# Nanobody side chains at a bacterial acyl-CoA thioesterase interface

The target is a bacterial acyl-CoA thioesterase.

Target sequence: MTTPAMAESHTFRHAVPIQIRFNDIDMMGHINNAKIQEYFDIGRVHYFMNLFGELFDGELALVIASNKTDFFYPVLFAHSVEVRTTIYHFGNKSLKMLQQICLVGDGSVVSSCDSVLVCFRKDTKETASIPAEWKETVEKFEGR

Starting nanobody, numbered sequentially along the chain: EVQLVESGGGLVQAGGSLRLSCVASGIDIDFNSIAWYRQPPGNERDWVATIMPRVTFYADSVKGRFTVSRDNAKNTLYLQMNSLEPEDTATYYCWDSVNKIWGQGTLVTVSS

Computed backbone of the complex, before any changes:
């Protein structure tokens, strides 16, 4: 199985370990795909909390407009996994985020999620420009 | 070359305390997500704690007893372990997910 080329070209500085719960597994002993999506959500929330301290406390919010999730290998209860997250592109009102779920140890990528998030004003529900300070904070964290 | 070197393990009585160190070279710990894991004898490695630039978080089994901190001048991560129990017996490792590197580990034995 080959890792997507975009995922291979990015360095991840943010990783959140996932504590797998017994209720996360299916009858086959595998983590079901809905739970894999929840793990990506956890990684995304922690990424924003780590960078900005408080998420969505101001007038602006980020919401997922689209994502593509690939499932490369099953995840078992005995595995140790982490969610890696990076923002790799800023548009005017949107950003692109790449996430991977990886096995701790050898670093094998078992799933990936490529997302587009759009910036909105909470009160008007209109799209808004991403503040320059958000971009600067991310780029400083990522070493760009 | 990226390296992580753990130290500070040893034998301690239940209820005691121990402080582990993880010295990093070739990376700047200010910006990376670094974690502590532990491997009990005969078992798989379990996550213990993670430190990031702005947040730390802990496995449920160690919350309130273990504290992660860092000394940026020494590029060193610390794990303060208090109220140790025999179940905390394990080899403790640092993990850098960016470079996919483990340290060599340091053994902690908690006697009853």

All structures and binding effects here are computed, and none was measured in an experiment.

## CDR2, CDR1 and the target helices

The first step swaps a proline in the binder's CDR2, P53I, and the result is predicted to bind better than the starting sequence. P53 rests against target F141. I53 keeps that contact and adds a backbone hydrogen bond to target N50, while elsewhere binder D60 gains a salt bridge with target R21. Proline has no backbone NH and restricts the shape of a loop, so replacing it plausibly frees the main chain to meet N50. P53I enters the parent sequence, the best design so far, on which the next step is built.

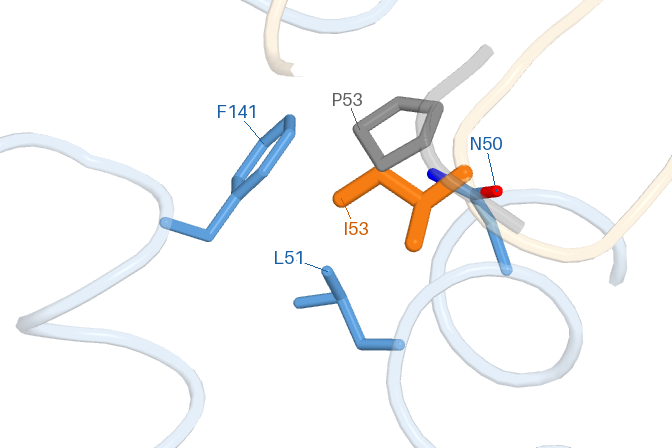
P53I beside target N50, L51 and F141, with the old side chain in gray, the new one in orange and target residues in blue. Throughout, dashed lines are the polar contacts of just the one model drawn; the text follows the consensus of the predictions, so the two can differ.

The CDR2 pair T50I/R54K is computed to be unfavorable. In the parent, binder T50 lies against target P17, and binder R54 hydrogen-bonds with target N50 and L51 while leaning on both and on F52. The variant cannot be placed reliably on the target, so its contacts are unknown and neither swap can be singled out. The parent stays as it is.

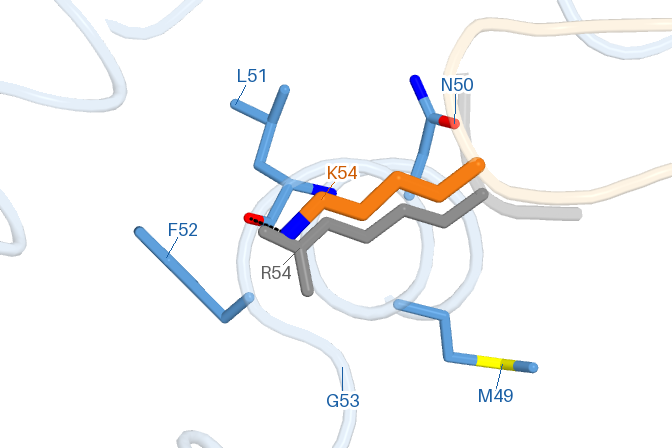
R54K with the target stretch from M49 to G53.

F31R/V55L, with one swap in CDR1 and one in CDR2, is predicted to boost binding greatly. Binder F31 only grazes target R13, K140 and F141, whereas R31 sits against F141 and hydrogen-bonds to the backbone of K140 and F141. Arginine is well suited to backbone carbonyls near the end of a helix, which may offset the like charge of nearby target R13. Binder L55 keeps valine's contacts with target M49 and N50 and also reaches H46.

Next to position 31, binder N32 and S33 gain hydrogen bonds to target R13, although a few contacts from binder R54, F57 and D60 drop away. This step does not show how the benefit divides between the swaps. Both join the parent sequence.

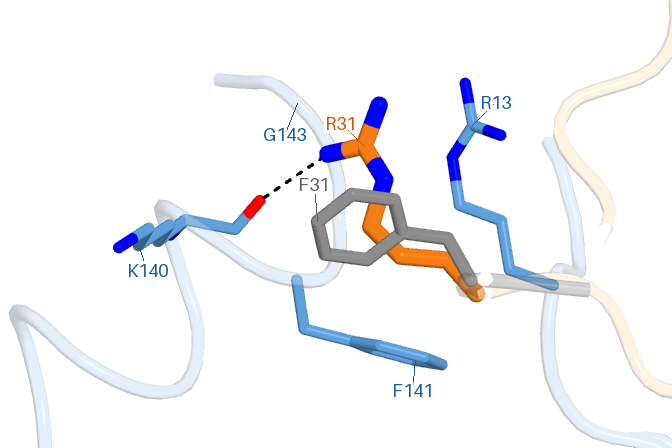
F31R among target R13, K140, F141 and G143.

## CDR3 at target E82 and V104

W95N, in CDR3, is predicted to bind far more weakly. The tryptophan hydrogen-bonds to target E82 and covers V104 and G105, while asparagine makes no lasting contact with the target. In CDR1, N32 and S33 also lose hydrogen bonds to target R13. Asparagine can donate a hydrogen bond, but it probably lacks the reach and broad flat surface that this site uses. The parent keeps W95.

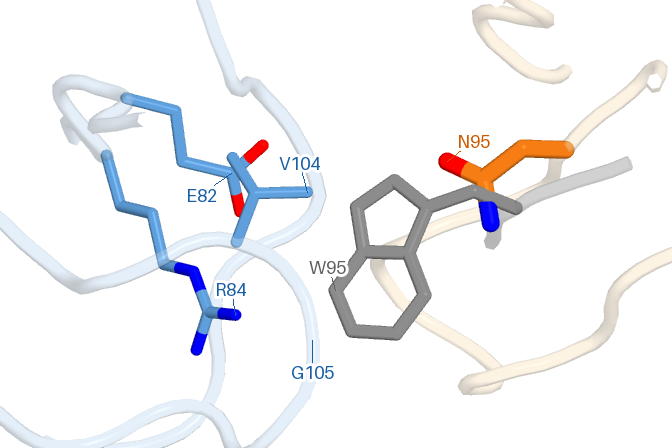
W95N facing target E82, R84, V104 and G105.

## CDR2 and CDR1 along the target strand and helices

The single swap L55H is computed to be strongly unfavorable. Histidine still touches target M49 and N50 but loses leucine's contact with H46, and new contacts from binder R54 to target L51 and G53 do not make up the difference. This helix face seems to prefer a flexible aliphatic side chain to a polar ring, so L55 stays.

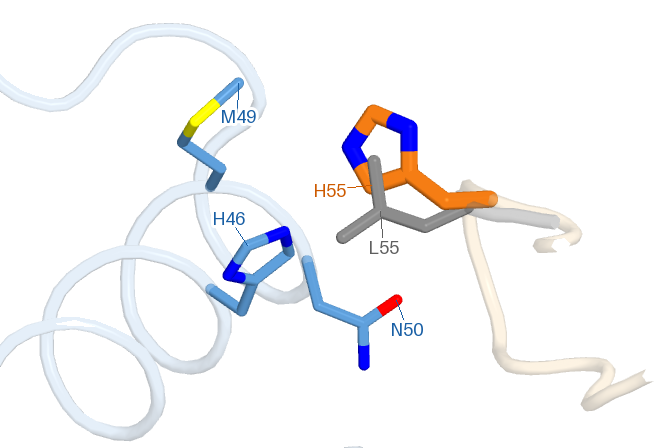
L55H against target H46, M49 and N50.

With R31P/T50Q, the nanobody is predicted to bind much worse. P31 loses the arginine's hydrogen bonds to the backbone of target K140 and F141 and only brushes R13 and F141. Its neighbor N32 also loses its bond to target R13. Binder Q50 trades threonine's contact with target P17 for a hydrogen bond to the backbone of A15. The losses in CDR1 offer a likely explanation, but either swap could contribute, and both are discarded.

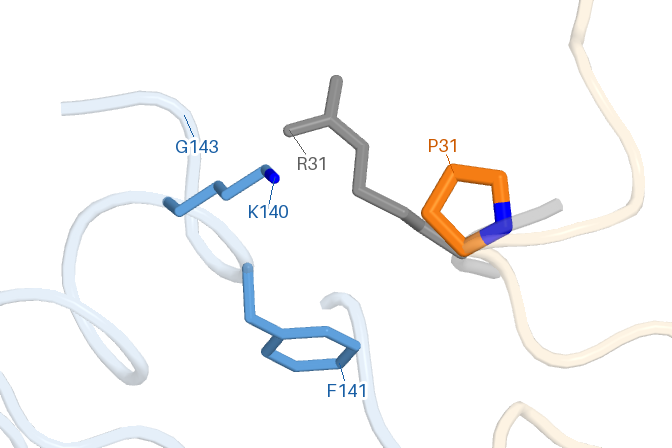
R31P near target K140, F141 and G143.

T50D alone is predicted to diminish binding sharply. No dependable bound arrangement emerges for the variant, so there are no new contacts to compare. Since the parent's threonine lies against the nonpolar ring of target P17, one reasonable inference is that a charged carboxylate is costly to bury there. T50 is retained.

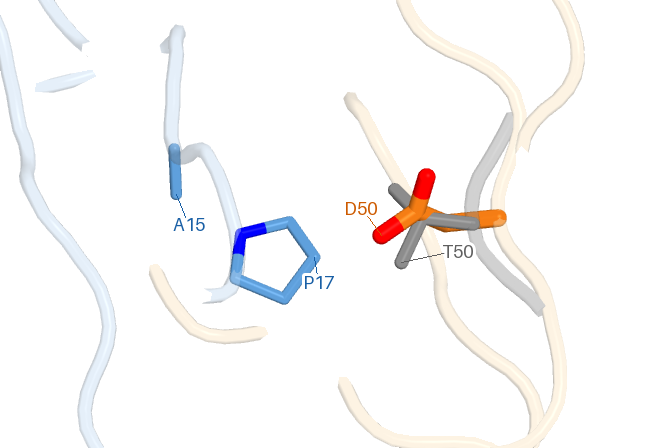
T50D near target A15 and P17, with the variant laid onto the parent's pose.

The next step, T50I/I53K, is computed to be highly unfavorable. It replaces the binder residues that touch target P17 and F141, and the variant has no trustworthy placement from which to read contacts. Lysine may be a poor partner for the aromatic ring of F141. However, T50I also appears in an earlier unfavorable pair, and neither pair isolates it. The parent is unchanged.

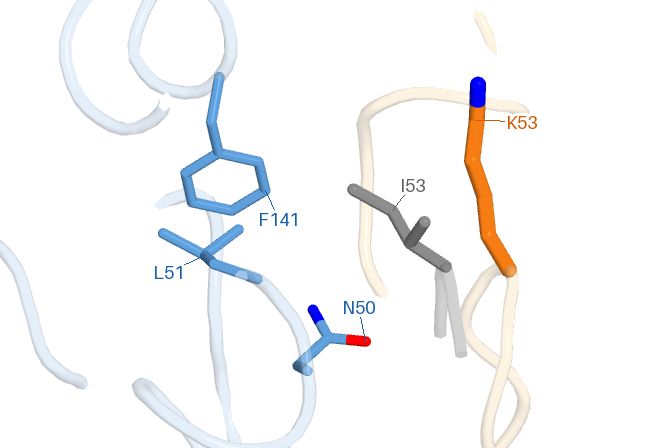
I53K, overlaid on the parent's pose, beside target N50, L51 and F141.

F57L, in CDR2, is predicted to bind more tightly. Both phenylalanine and leucine rest against target H46, so the contacts do not explain the gain, though the smaller side chain may fit more easily. L57 is carried forward with R31, I53 and L55.

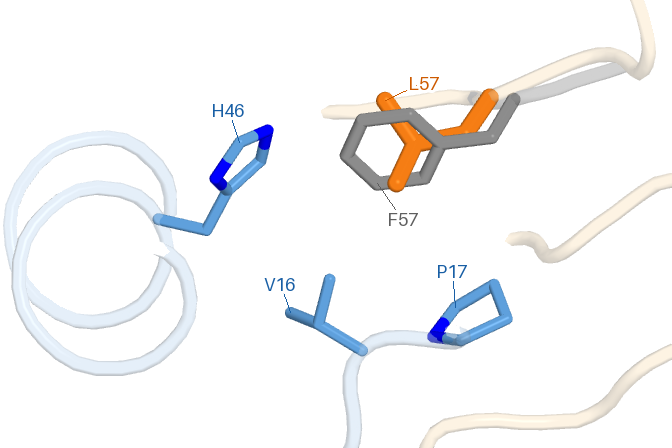
F57L with target V16, P17 and H46.

Restoring the original proline with I53P is predicted to diminish binding. The contact with target F141 survives, but the backbone hydrogen bond to target N50 disappears, and binder M52 loses its contact with N50 too. This mirrors the first step in a different background and supports the idea that the main chain matters at position 53. The parent keeps I53.

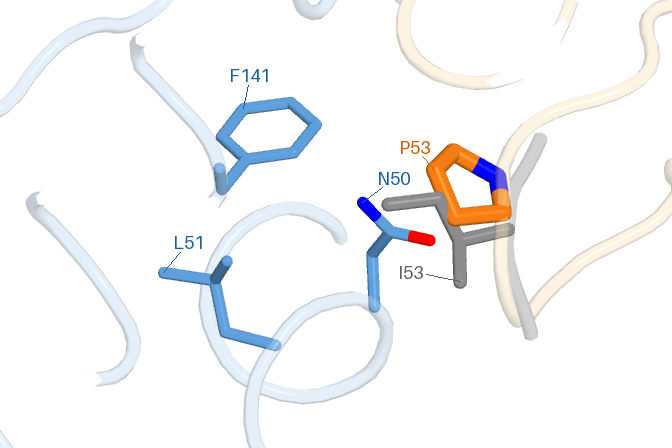
I53P next to target N50, L51 and F141.

S33F/I53E is predicted to bind far worse. In the parent, binder S33 lies close along the target chain, pairing backbone to backbone with R13, hydrogen-bonding to the backbone of A15 and touching H14. Phenylalanine could crowd this close approach, and glutamate would bring a charge to where I53 meets target F141. Both ideas are tentative because the variant does not settle into a reliable pose. Neither swap is kept.

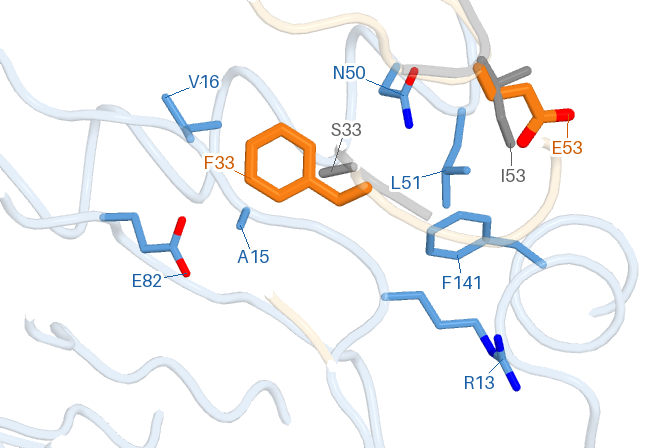
S33F/I53E laid onto the parent's pose, with target R13, A15, N50 and F141 among the residues drawn.

## CDR3 and its neighboring loops

The combination T50M/W95E is computed to be unfavorable. Binder M50 still touches target P17, but E95 holds none of tryptophan's contacts with target E82, V104 and G105. Binder R31 also loses its hydrogen bonds to the target backbone, while binder K100 gains a salt bridge with E82. As with W95N, losing the large ring is a plausible cause, although a cost from M50 cannot be excluded. The pair is dropped.

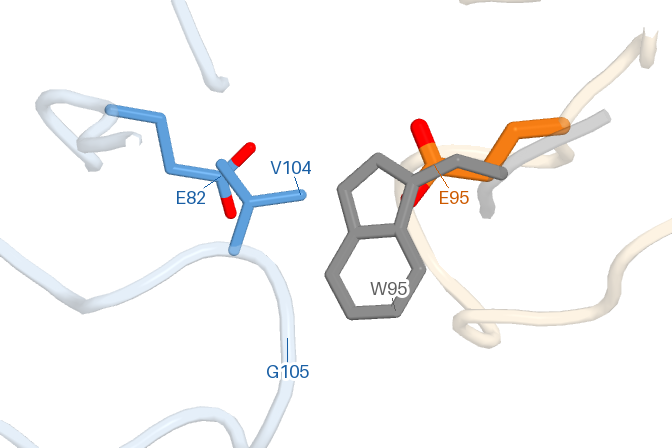
W95E opposite target E82, V104 and G105.

R31F/S97W is predicted to bind much more weakly. Binder W97 keeps a hydrogen bond to target E82, as serine has, and spreads over F12, R13, A15, E82 and R84. Meanwhile, binder F31 touches target K140 and F141 without arginine's hydrogen bonds, and binder S33 loses its backbone pairing with target R13, its contact with H14 and its bond to A15. The bulky tryptophan may push CDR1 off the target, or the loss of R31 may loosen that loop. The added packing does not rescue the pair, and the parent stands.

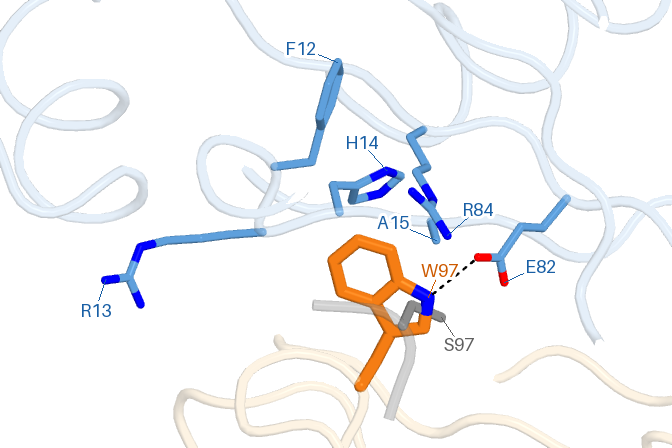
S97W with target F12 to A15, E82 and R84.

Swapping in N32Q/K100V is predicted to diminish binding greatly. Binder Q32 touches target R13 but lacks asparagine's hydrogen bond to it, and binder R31 loses its packing against target F141. V100 removes a positive charge near target R84 and lies against D106 and G107, while binder S97, V98 and W102 each gain a contact. The changes around CDR3 look helpful, which points toward CDR1 as the source of the loss, but the swaps are not tested separately. N32 and K100 both stay.

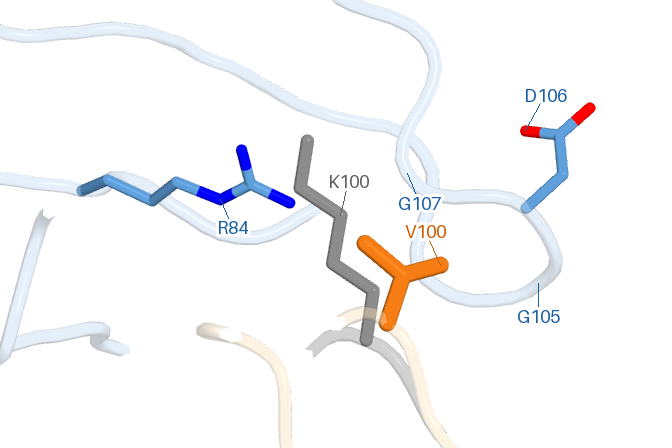
K100V beside target R84, G105, D106 and G107.

I53V/V98A shortens one side chain in CDR2 and one in CDR3, and is predicted to bind better. V53 preserves isoleucine's backbone hydrogen bond to target N50 and its contact with F141. A98 gives up valine's packing against target R13 and only skims T11, F12, R13 and R84, while binder W102 gains a hydrogen bond to the backbone of target G105. Less bulk may let CDR3 settle more comfortably, but the contacts give no clear credit to either swap. Both are adopted.

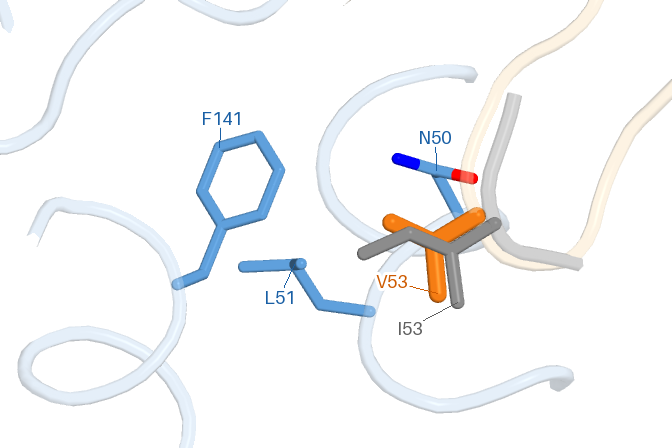
I53V alongside target N50, L51 and F141.

## The whole interface

The best design overall carries F31R/P53V/V55L/F57L/V98A and is predicted to bind far more tightly than the starting nanobody, with a confidently modelled interface.

Final sequence: EVQLVESGGGLVQAGGSLRLSCVASGIDIDRNSIAWYRQPPGNERDWVATIMVRLTLYADSVKGRFTVSRDNAKNTLYLQMNSLEPEDTATYYCWDSANKIWGQGTLVTVSS

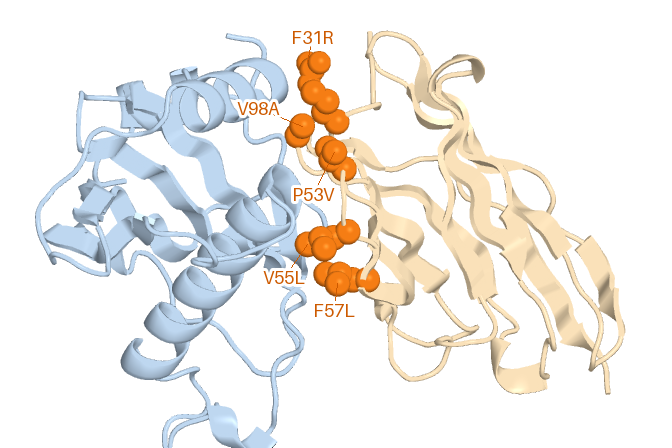
The final complex, with the target in pale blue, the binder in pale orange and the side chains that differ from the start as orange spheres.

In CDR1, the predictions favor hydrogen bonding and a close fit. That means arginine at binder position 31 to reach the backbone at target F141, asparagine at 32 to bond with target R13, and a small serine at 33 to lie along target R13 to A15. The evidence for these preferences comes from paired swaps, so it supports the set more firmly than any one member.

In CDR2, they favor aliphatic side chains against the target helices. Valine or isoleucine at binder position 53 touches target F141 and leaves the backbone able to bond with target N50, while leucines at 55 and 57 meet target H46. Binder T50 and R54 are best retained, since no variant that replaces either is predicted to bind better. In CDR3, the clearest preference is tryptophan at 95, which combines a hydrogen bond to target E82 with packing over V104 and G105. The best design has small residues at 97 and 98.

The single swaps argue against proline at binder position 53, aspartate at 50, histidine at 55 and a short polar residue at 95. The pairs add caution about charge at 53 and aromatic bulk at 33 or 97. Variants that gain contacts or remove a like charge while giving up CDR1's hydrogen bonds are consistently predicted to bind worse.